Side-chain edits to a nanobody against an Escherichia coli RHS repeat protein

A site built mostly from β-strands, with aliphatic and aromatic side chains set among polar and charged ones, posed a problem of fit: how to cover the nonpolar surface without crowding it or burying an unpaired charge. The site belonged to an RHS repeat domain-containing protein from Escherichia coli, and the binder was a nanobody (VHH). All structures and binding effects were computed, not measured.

Target, possibly one domain of the full protein: DPLQQNTRYQYDRHGQVVQITDARGGNKYLQWNEDGQLTRHTDCSGSQTTWFYDERTRLIRMTDAQSHSTRYGYDDNGHLVEVILADGRTAHYQPDAAG

Starting nanobody: EVKLVESGGGLVQPGGSLRLSCAASGSLLLFSGMGWYRQTPGKQRDLVADIKLDGSTNYGDSVKGRFTISRDNTKNTVYLQMNSLKPEDTAVYYCYGDIVSVLEYWGQGTQVTVSS

Numbering ran sequentially along each chain, with no antibody scheme. Each mutant was made from, and compared with, the best nanobody so far, called the parent.

Mutant 1. Val102Leu lengthened a CDR3 side chain that rested on target Ile20 and Lys28. Predicted affinity was far lower, and the parent was kept. No reliable pose emerged. Leucine is longer than valine and branches farther out, so it may have fitted poorly in this arrangement of the loop.

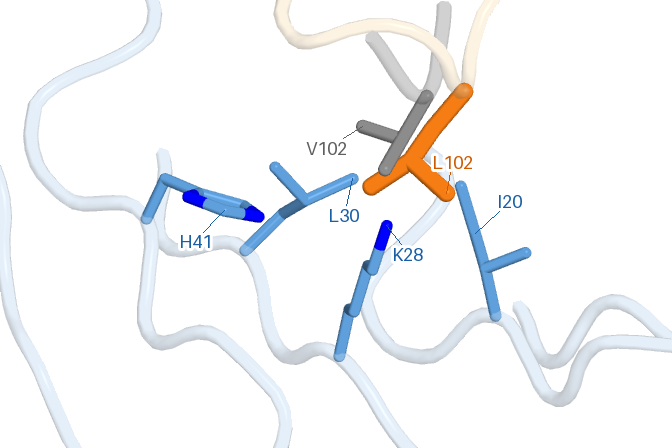
Val102Leu near target Ile20, Lys28, Leu30 and His41, with the old side chain gray, the new one orange and target residues blue. In every panel, a dashed line is a polar contact in that particular model; some don't hold up in repeat predictions, and the text doesn't count them.

Mutant 2. Leu29Tyr/Ile99Thr/Val102Asn changed CDR1 and CDR3 together. Binder Leu29 had packed against target Leu59, Tyr72 and Leu80, binder Ile99 against target Trp51, and binder Val102 against target Ile20 and Lys28. The combination was predicted to impair binding severely and was dropped. The complex could not be modelled with confidence. Each edit brought a polar group to a hydrophobic contact, a plausible cost that could not be assigned to any one of them.

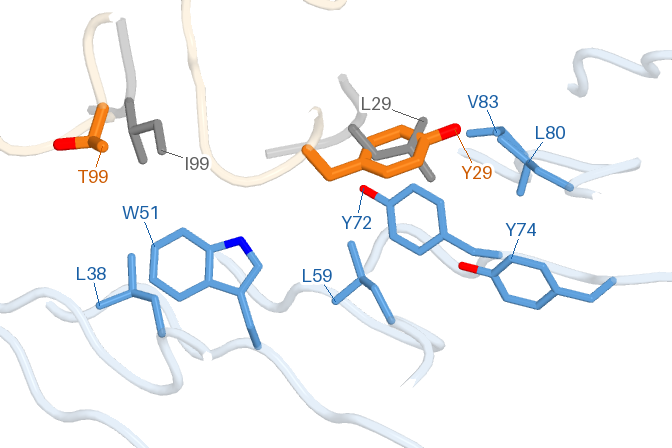
Leu29Tyr and Ile99Thr with target Trp51, Leu59, Tyr72 and Leu80.

Mutant 3. Leu29Glu/Leu53Trp replaced the CDR1 leucine lying on target Leu59, Tyr72 and Leu80, and a CDR2 leucine that only grazed target Tyr72. This mutant scored far below the parent and was set aside. It had no dependable pose. A carboxylate among nonpolar side chains, the bulk of the indole, or both could have been responsible.

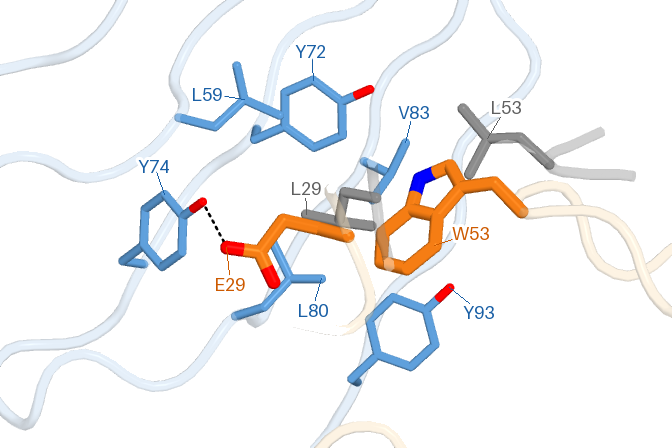
Leu29Glu and Leu53Trp with target Leu59, Tyr72, Leu80, Val83 and Tyr93.

Mutant 4. Leu29Lys/Leu53Pro altered the same two leucines, one seated on target Leu59, Tyr72 and Leu80, the other at the edge of target Tyr72. The pair was expected to hurt binding badly, so the parent stood. Placement on the target was again uncertain. A positive charge may have suited the hydrophobic patch no better than a negative one, although proline could also have distorted CDR2.

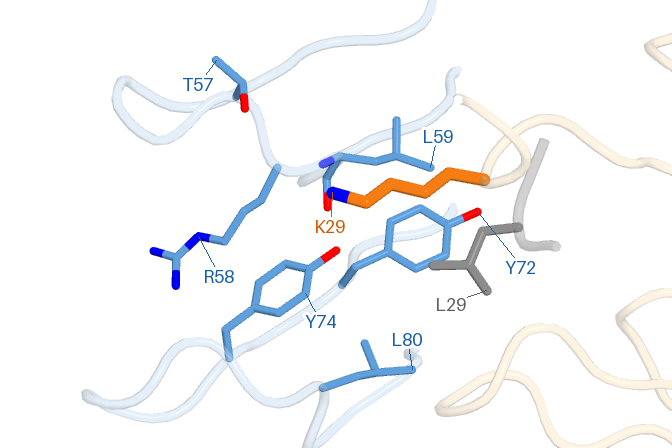
Leu29Lys, laid onto the parent's pose, with target Arg58, Leu59, Tyr72 and Leu80.

Mutant 5. Leu29Ala alone cut the side chain touching target Leu59, Tyr72 and Leu80 back to a methyl group. It was predicted to be very harmful and was not kept. No convincing complex was obtained. Since no charge or bulk had been added, this parent probably depended on the leucine's packing to hold its pose.

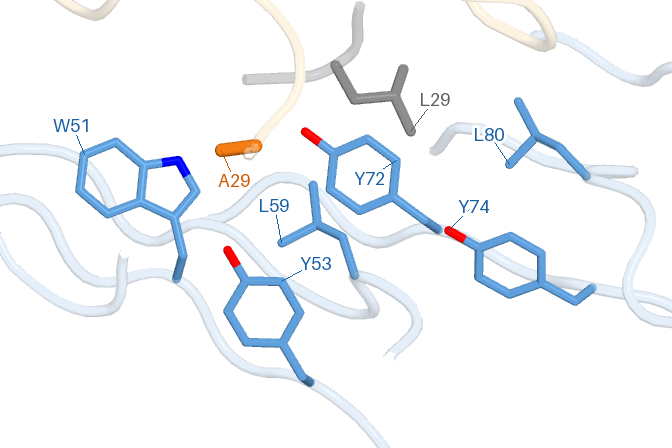
Leu29Ala, superimposed on the parent's pose, with target Leu59, Tyr72, Tyr74 and Leu80.

Mutant 6. Leu29Ser/Leu103Ile paired an edit at the CDR1 contact with target Leu59, Tyr72 and Leu80 with one in CDR3, where the leucine met target Val17, Leu30 and Trp32. Predicted affinity fell steeply, and the parent remained. The pose was unresolved. Shortening binder residue 29 had already been costly in this parent, so little could be inferred about the isoleucine.

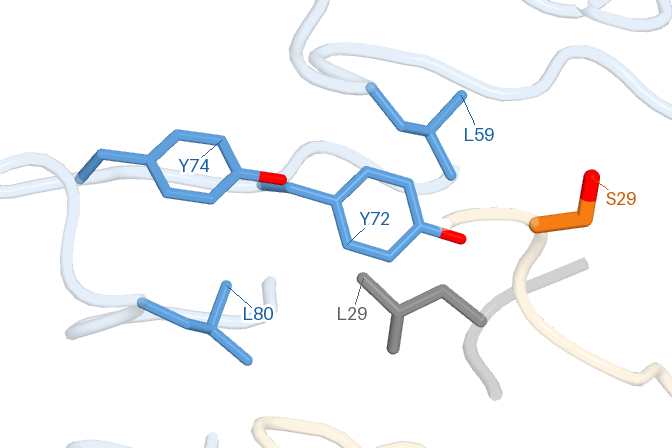
Leu29Ser, placed in the parent's pose, with target Leu59, Tyr72, Tyr74 and Leu80.

Mutant 7. Leu53Ile/Gly55Ser/Val100Trp changed CDR2 and CDR3. Binder Leu53 had brushed target Tyr72, binder Gly55 had no lasting contact, and binder Val100 had lain on target His41, Thr49 and Trp51. The set was predicted to improve binding and became the parent. In a shifted pose, the tryptophan reached target Met62 and Thr70. The isoleucine packed on target Val83 and made a backbone hydrogen bond to target Tyr93, which the serine touched lightly. Binder Leu30 gained target Leu38 and binder Leu103 gained target His41, while binder Thr74 left target Tyr93 and binder Val102 left target Ile20 and Lys28. The broad indole and a better seated CDR2 may both have contributed, but no edit was isolated.

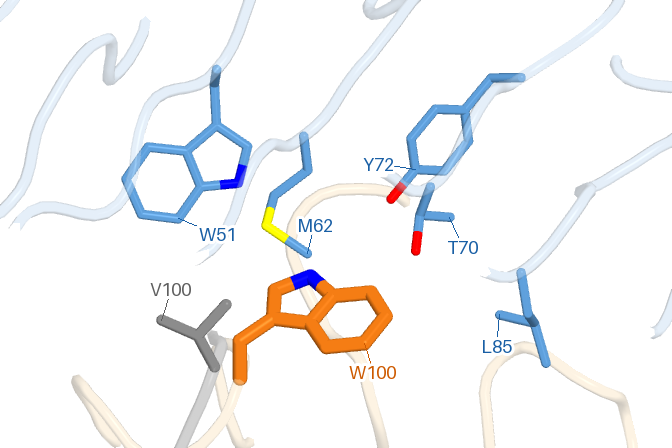
Val100Trp, with the old binder laid onto the new pose, and target Trp51, Met62, Thr70 and Tyr72.

Mutant 8. Ser55Glu put a longer, charged side chain where the CDR2 serine had skimmed target Tyr93. It scored below the parent, and serine was retained. The glutamate did pack on target Tyr93, but binder Leu103 lost target His41. The added contact may not have repaid that loss, or the cost of partly desolvating a carboxylate.

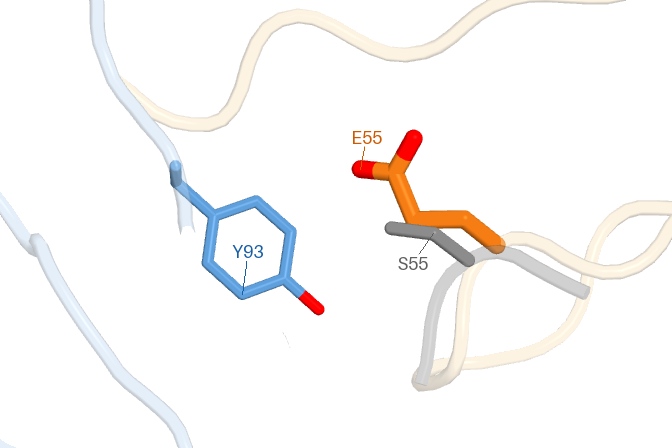
Ser55Glu beside target Tyr93.

Mutant 9. Val102Leu was made again, this time with the valine resting on target His41. Predicted affinity was higher, and the edit was carried forward. The leucine packed on target His41, Thr49 and Trp51 and made a backbone hydrogen bond to target Lys28, although binder Trp100 lost target Thr70. It thus covered the patch once occupied by binder Val100. The shifted pose had probably opened room for it, which would explain the contrast with mutant 1.

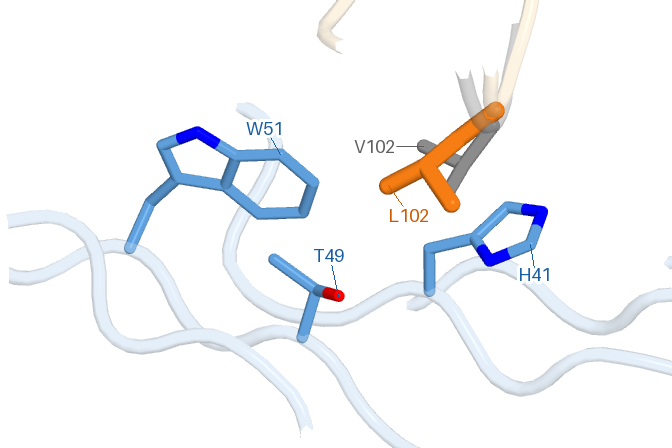
Val102Leu with target His41, Thr49 and Trp51.

Mutant 10. Ile53Val/Trp100Tyr/Leu102His altered the binder's contacts with target Val83 and Tyr93 (Ile53), target Met62 (Trp100), and target Lys28, His41, Thr49 and Trp51 (Leu102). Together the edits were expected to hurt binding greatly, and none was kept. No trustworthy pose was found. Smaller side chains at 53 and 100 and a more polar one at 102 could each have weakened the packing.

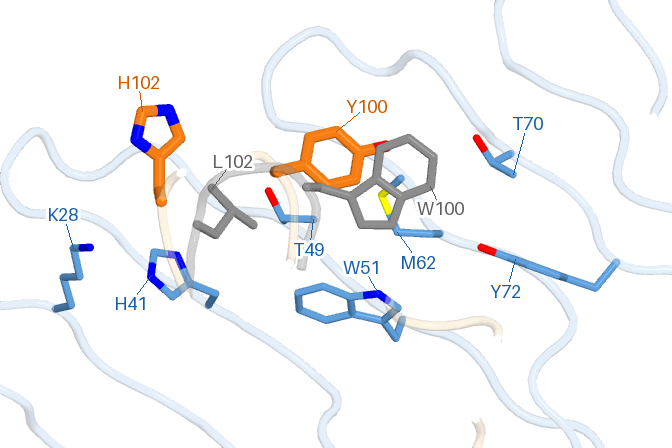
Leu102His and Trp100Tyr, laid onto the parent's pose, with target His41, Thr49, Trp51 and Met62.

Mutant 11. Ile99Val removed one carbon from the CDR3 side chain on target Trp51. The mutant scored far below the parent and was discarded. The pose shifted, leaving the valine in only glancing contact with target Trp32 and Leu38. Binder Trp100 gained target Trp51 and binder Leu103 gained target Val17, but binder Leu29 lost target Tyr72 and Leu80, and binder Leu30 lost target Trp51. The penalty probably came from unseating CDR1, though the contacts did not explain why so small an edit moved it.

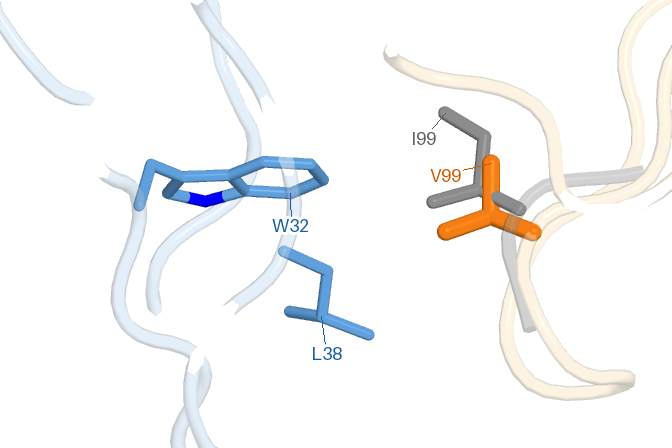
Ile99Val, with the old binder overlaid on the new pose, and target Trp32 and Leu38.

Mutant 12. Leu29Ser/Leu102Val shortened two leucines. The first had packed on target Tyr72, Tyr74 and Leu80; the second had covered target His41, Thr49 and Trp51 and made a backbone hydrogen bond to target Lys28. The pair was predicted to be strongly harmful, and the parent was unchanged. The nanobody adopted a different pose, with the serine hydrogen-bonded to the backbone of target Leu38 and the valine on target Leu30 and His41. Giving up nonpolar contact in both loops may have released the earlier pose.

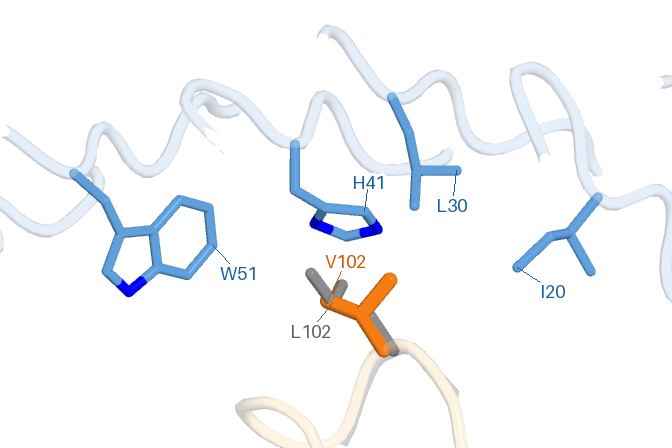
Leu102Val, with the old binder placed on the new pose, and target Ile20, Leu30, His41 and Trp51.

Mutant 13. Asp54Leu/Leu102Met/Leu103Phe replaced the CDR2 aspartate that formed a salt bridge with target Arg89, along with the CDR3 leucines on target Lys28, His41, Thr49 and Trp51 (102) and on target Leu30 and His41 (103). Predicted affinity was much lower, and the edits were dropped. The model settled on no firm pose. Leucine could not pair with the arginine's charge, and the CDR3 replacements may also have fitted poorly.

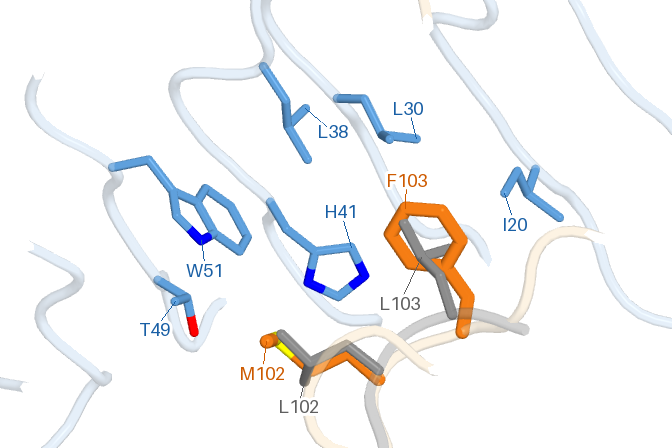
Leu102Met and Leu103Phe with target Leu30, His41, Thr49 and Trp51.

Mutant 14. Leu29Ala/Ile99Val trimmed the leucine on target Tyr72, Tyr74 and Leu80 and the isoleucine on target Trp51. The pair was predicted to be helpful and gave the new parent. The alanine still touched target Tyr72, and the valine stayed on target Trp51. In the framework, binder Glu1 gained target Trp32, and binder Thr74 gained target His79 and Pro95. Each edit had scored poorly alone, though Leu29Ala only in the starting design. Comparison with mutant 11 showed that alanine was favored once valine was present, perhaps because the smaller pair let the nanobody settle closer.

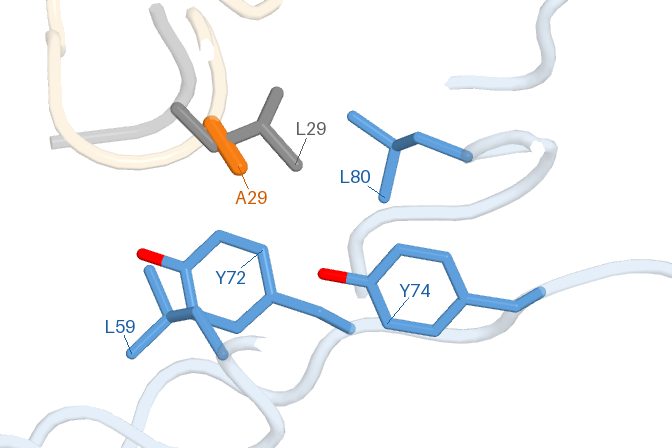
Leu29Ala with target Leu59, Tyr72, Tyr74 and Leu80.

Mutant 15. Ile53Thr/Asp54Glu/Leu102Phe changed the residues engaging target Val83 and Tyr93 (53), Arg89 (54), and His41, Thr49 and Trp51 (102). The combination was predicted to impair binding sharply and was not adopted. In a different pose, the threonine had no persistent contact, the glutamate lay on target Leu80 without the salt bridge, and the phenylalanine touched target His41 and Trp51. Loss of the CDR2 anchoring was a likely cause, although the edits were not separated.

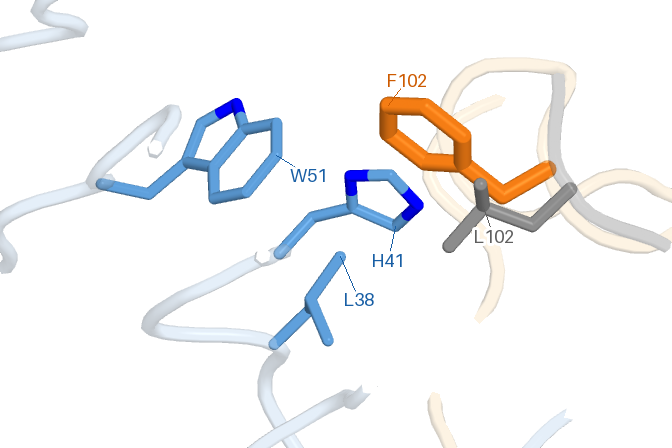
Leu102Phe, with the old binder laid onto the new pose, and target Leu38, His41 and Trp51.

Mutant 16. Leu30Ile/Asp54Arg/Trp100Phe edited a residue in each CDR, in contact with target Trp51, Arg89 and Met62, respectively. It scored far below the parent, which was retained. No pose could be assigned reliably. The new arginine would be expected to repel target Arg89, but altered branching at 30 and a smaller ring at 100 may have added to the penalty.

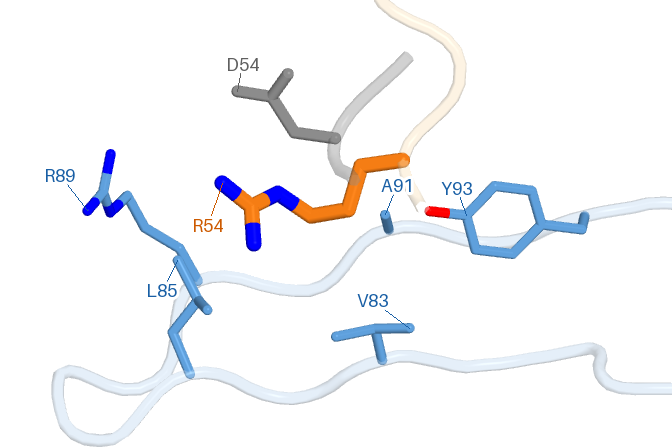
Asp54Arg with target Val83, Leu85, Arg89 and Tyr93.

The best design was mutant 14, carrying Leu29Ala/Leu53Ile/Gly55Ser/Ile99Val/Val100Trp/Val102Leu. Its predicted affinity was far higher than that of the starting nanobody, and its interface was modelled with confidence.

Final nanobody: EVKLVESGGGLVQPGGSLRLSCAASGSLALFSGMGWYRQTPGKQRDLVADIKIDSSTNYGDSVKGRFTISRDNTKNTVYLQMNSLKPEDTAVYYCYGDVWSLLEYWGQGTQVTVSS

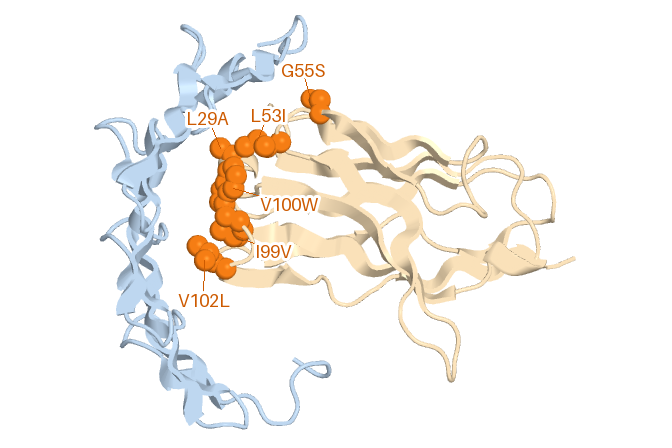
The final complex, with the target pale blue, the binder pale orange and side chains that differ from the start as orange spheres.

The predictions favored nonpolar coverage of the target's strands. Binder Leu30, Val99 and Leu102 converged on target Trp51, with Leu102 also covering target His41 and Thr49. Binder Leu103 lay on target Leu30 and His41, and the large ring of binder Trp100 reached target Met62. In CDR2, the favored arrangement was an aliphatic Ile53 on target Val83 with a backbone hydrogen bond to target Tyr93, an acidic Asp54 paired with target Arg89, and a small neutral residue at 55. Binder position 29 favored a nonpolar side chain on target Tyr72, its size depending on the rest of the interface. The framework completed the contact: binder Glu1 met target Trp32 and Gly36, binder Arg71 met target Tyr93, binder Asn73 met target Leu80, and binder Thr74 met target His79 and Pro95.

The predictions disfavored glutamate at binder position 55, polar or charged residues at 29 and 102, and any replacement tried for Asp54, although all but the first were seen only alongside other edits. Size preferences depended on context: Val102Leu, Leu29Ala and Ile99Val each scored far below the parent in one setting, yet all belonged to the design with the highest predicted affinity.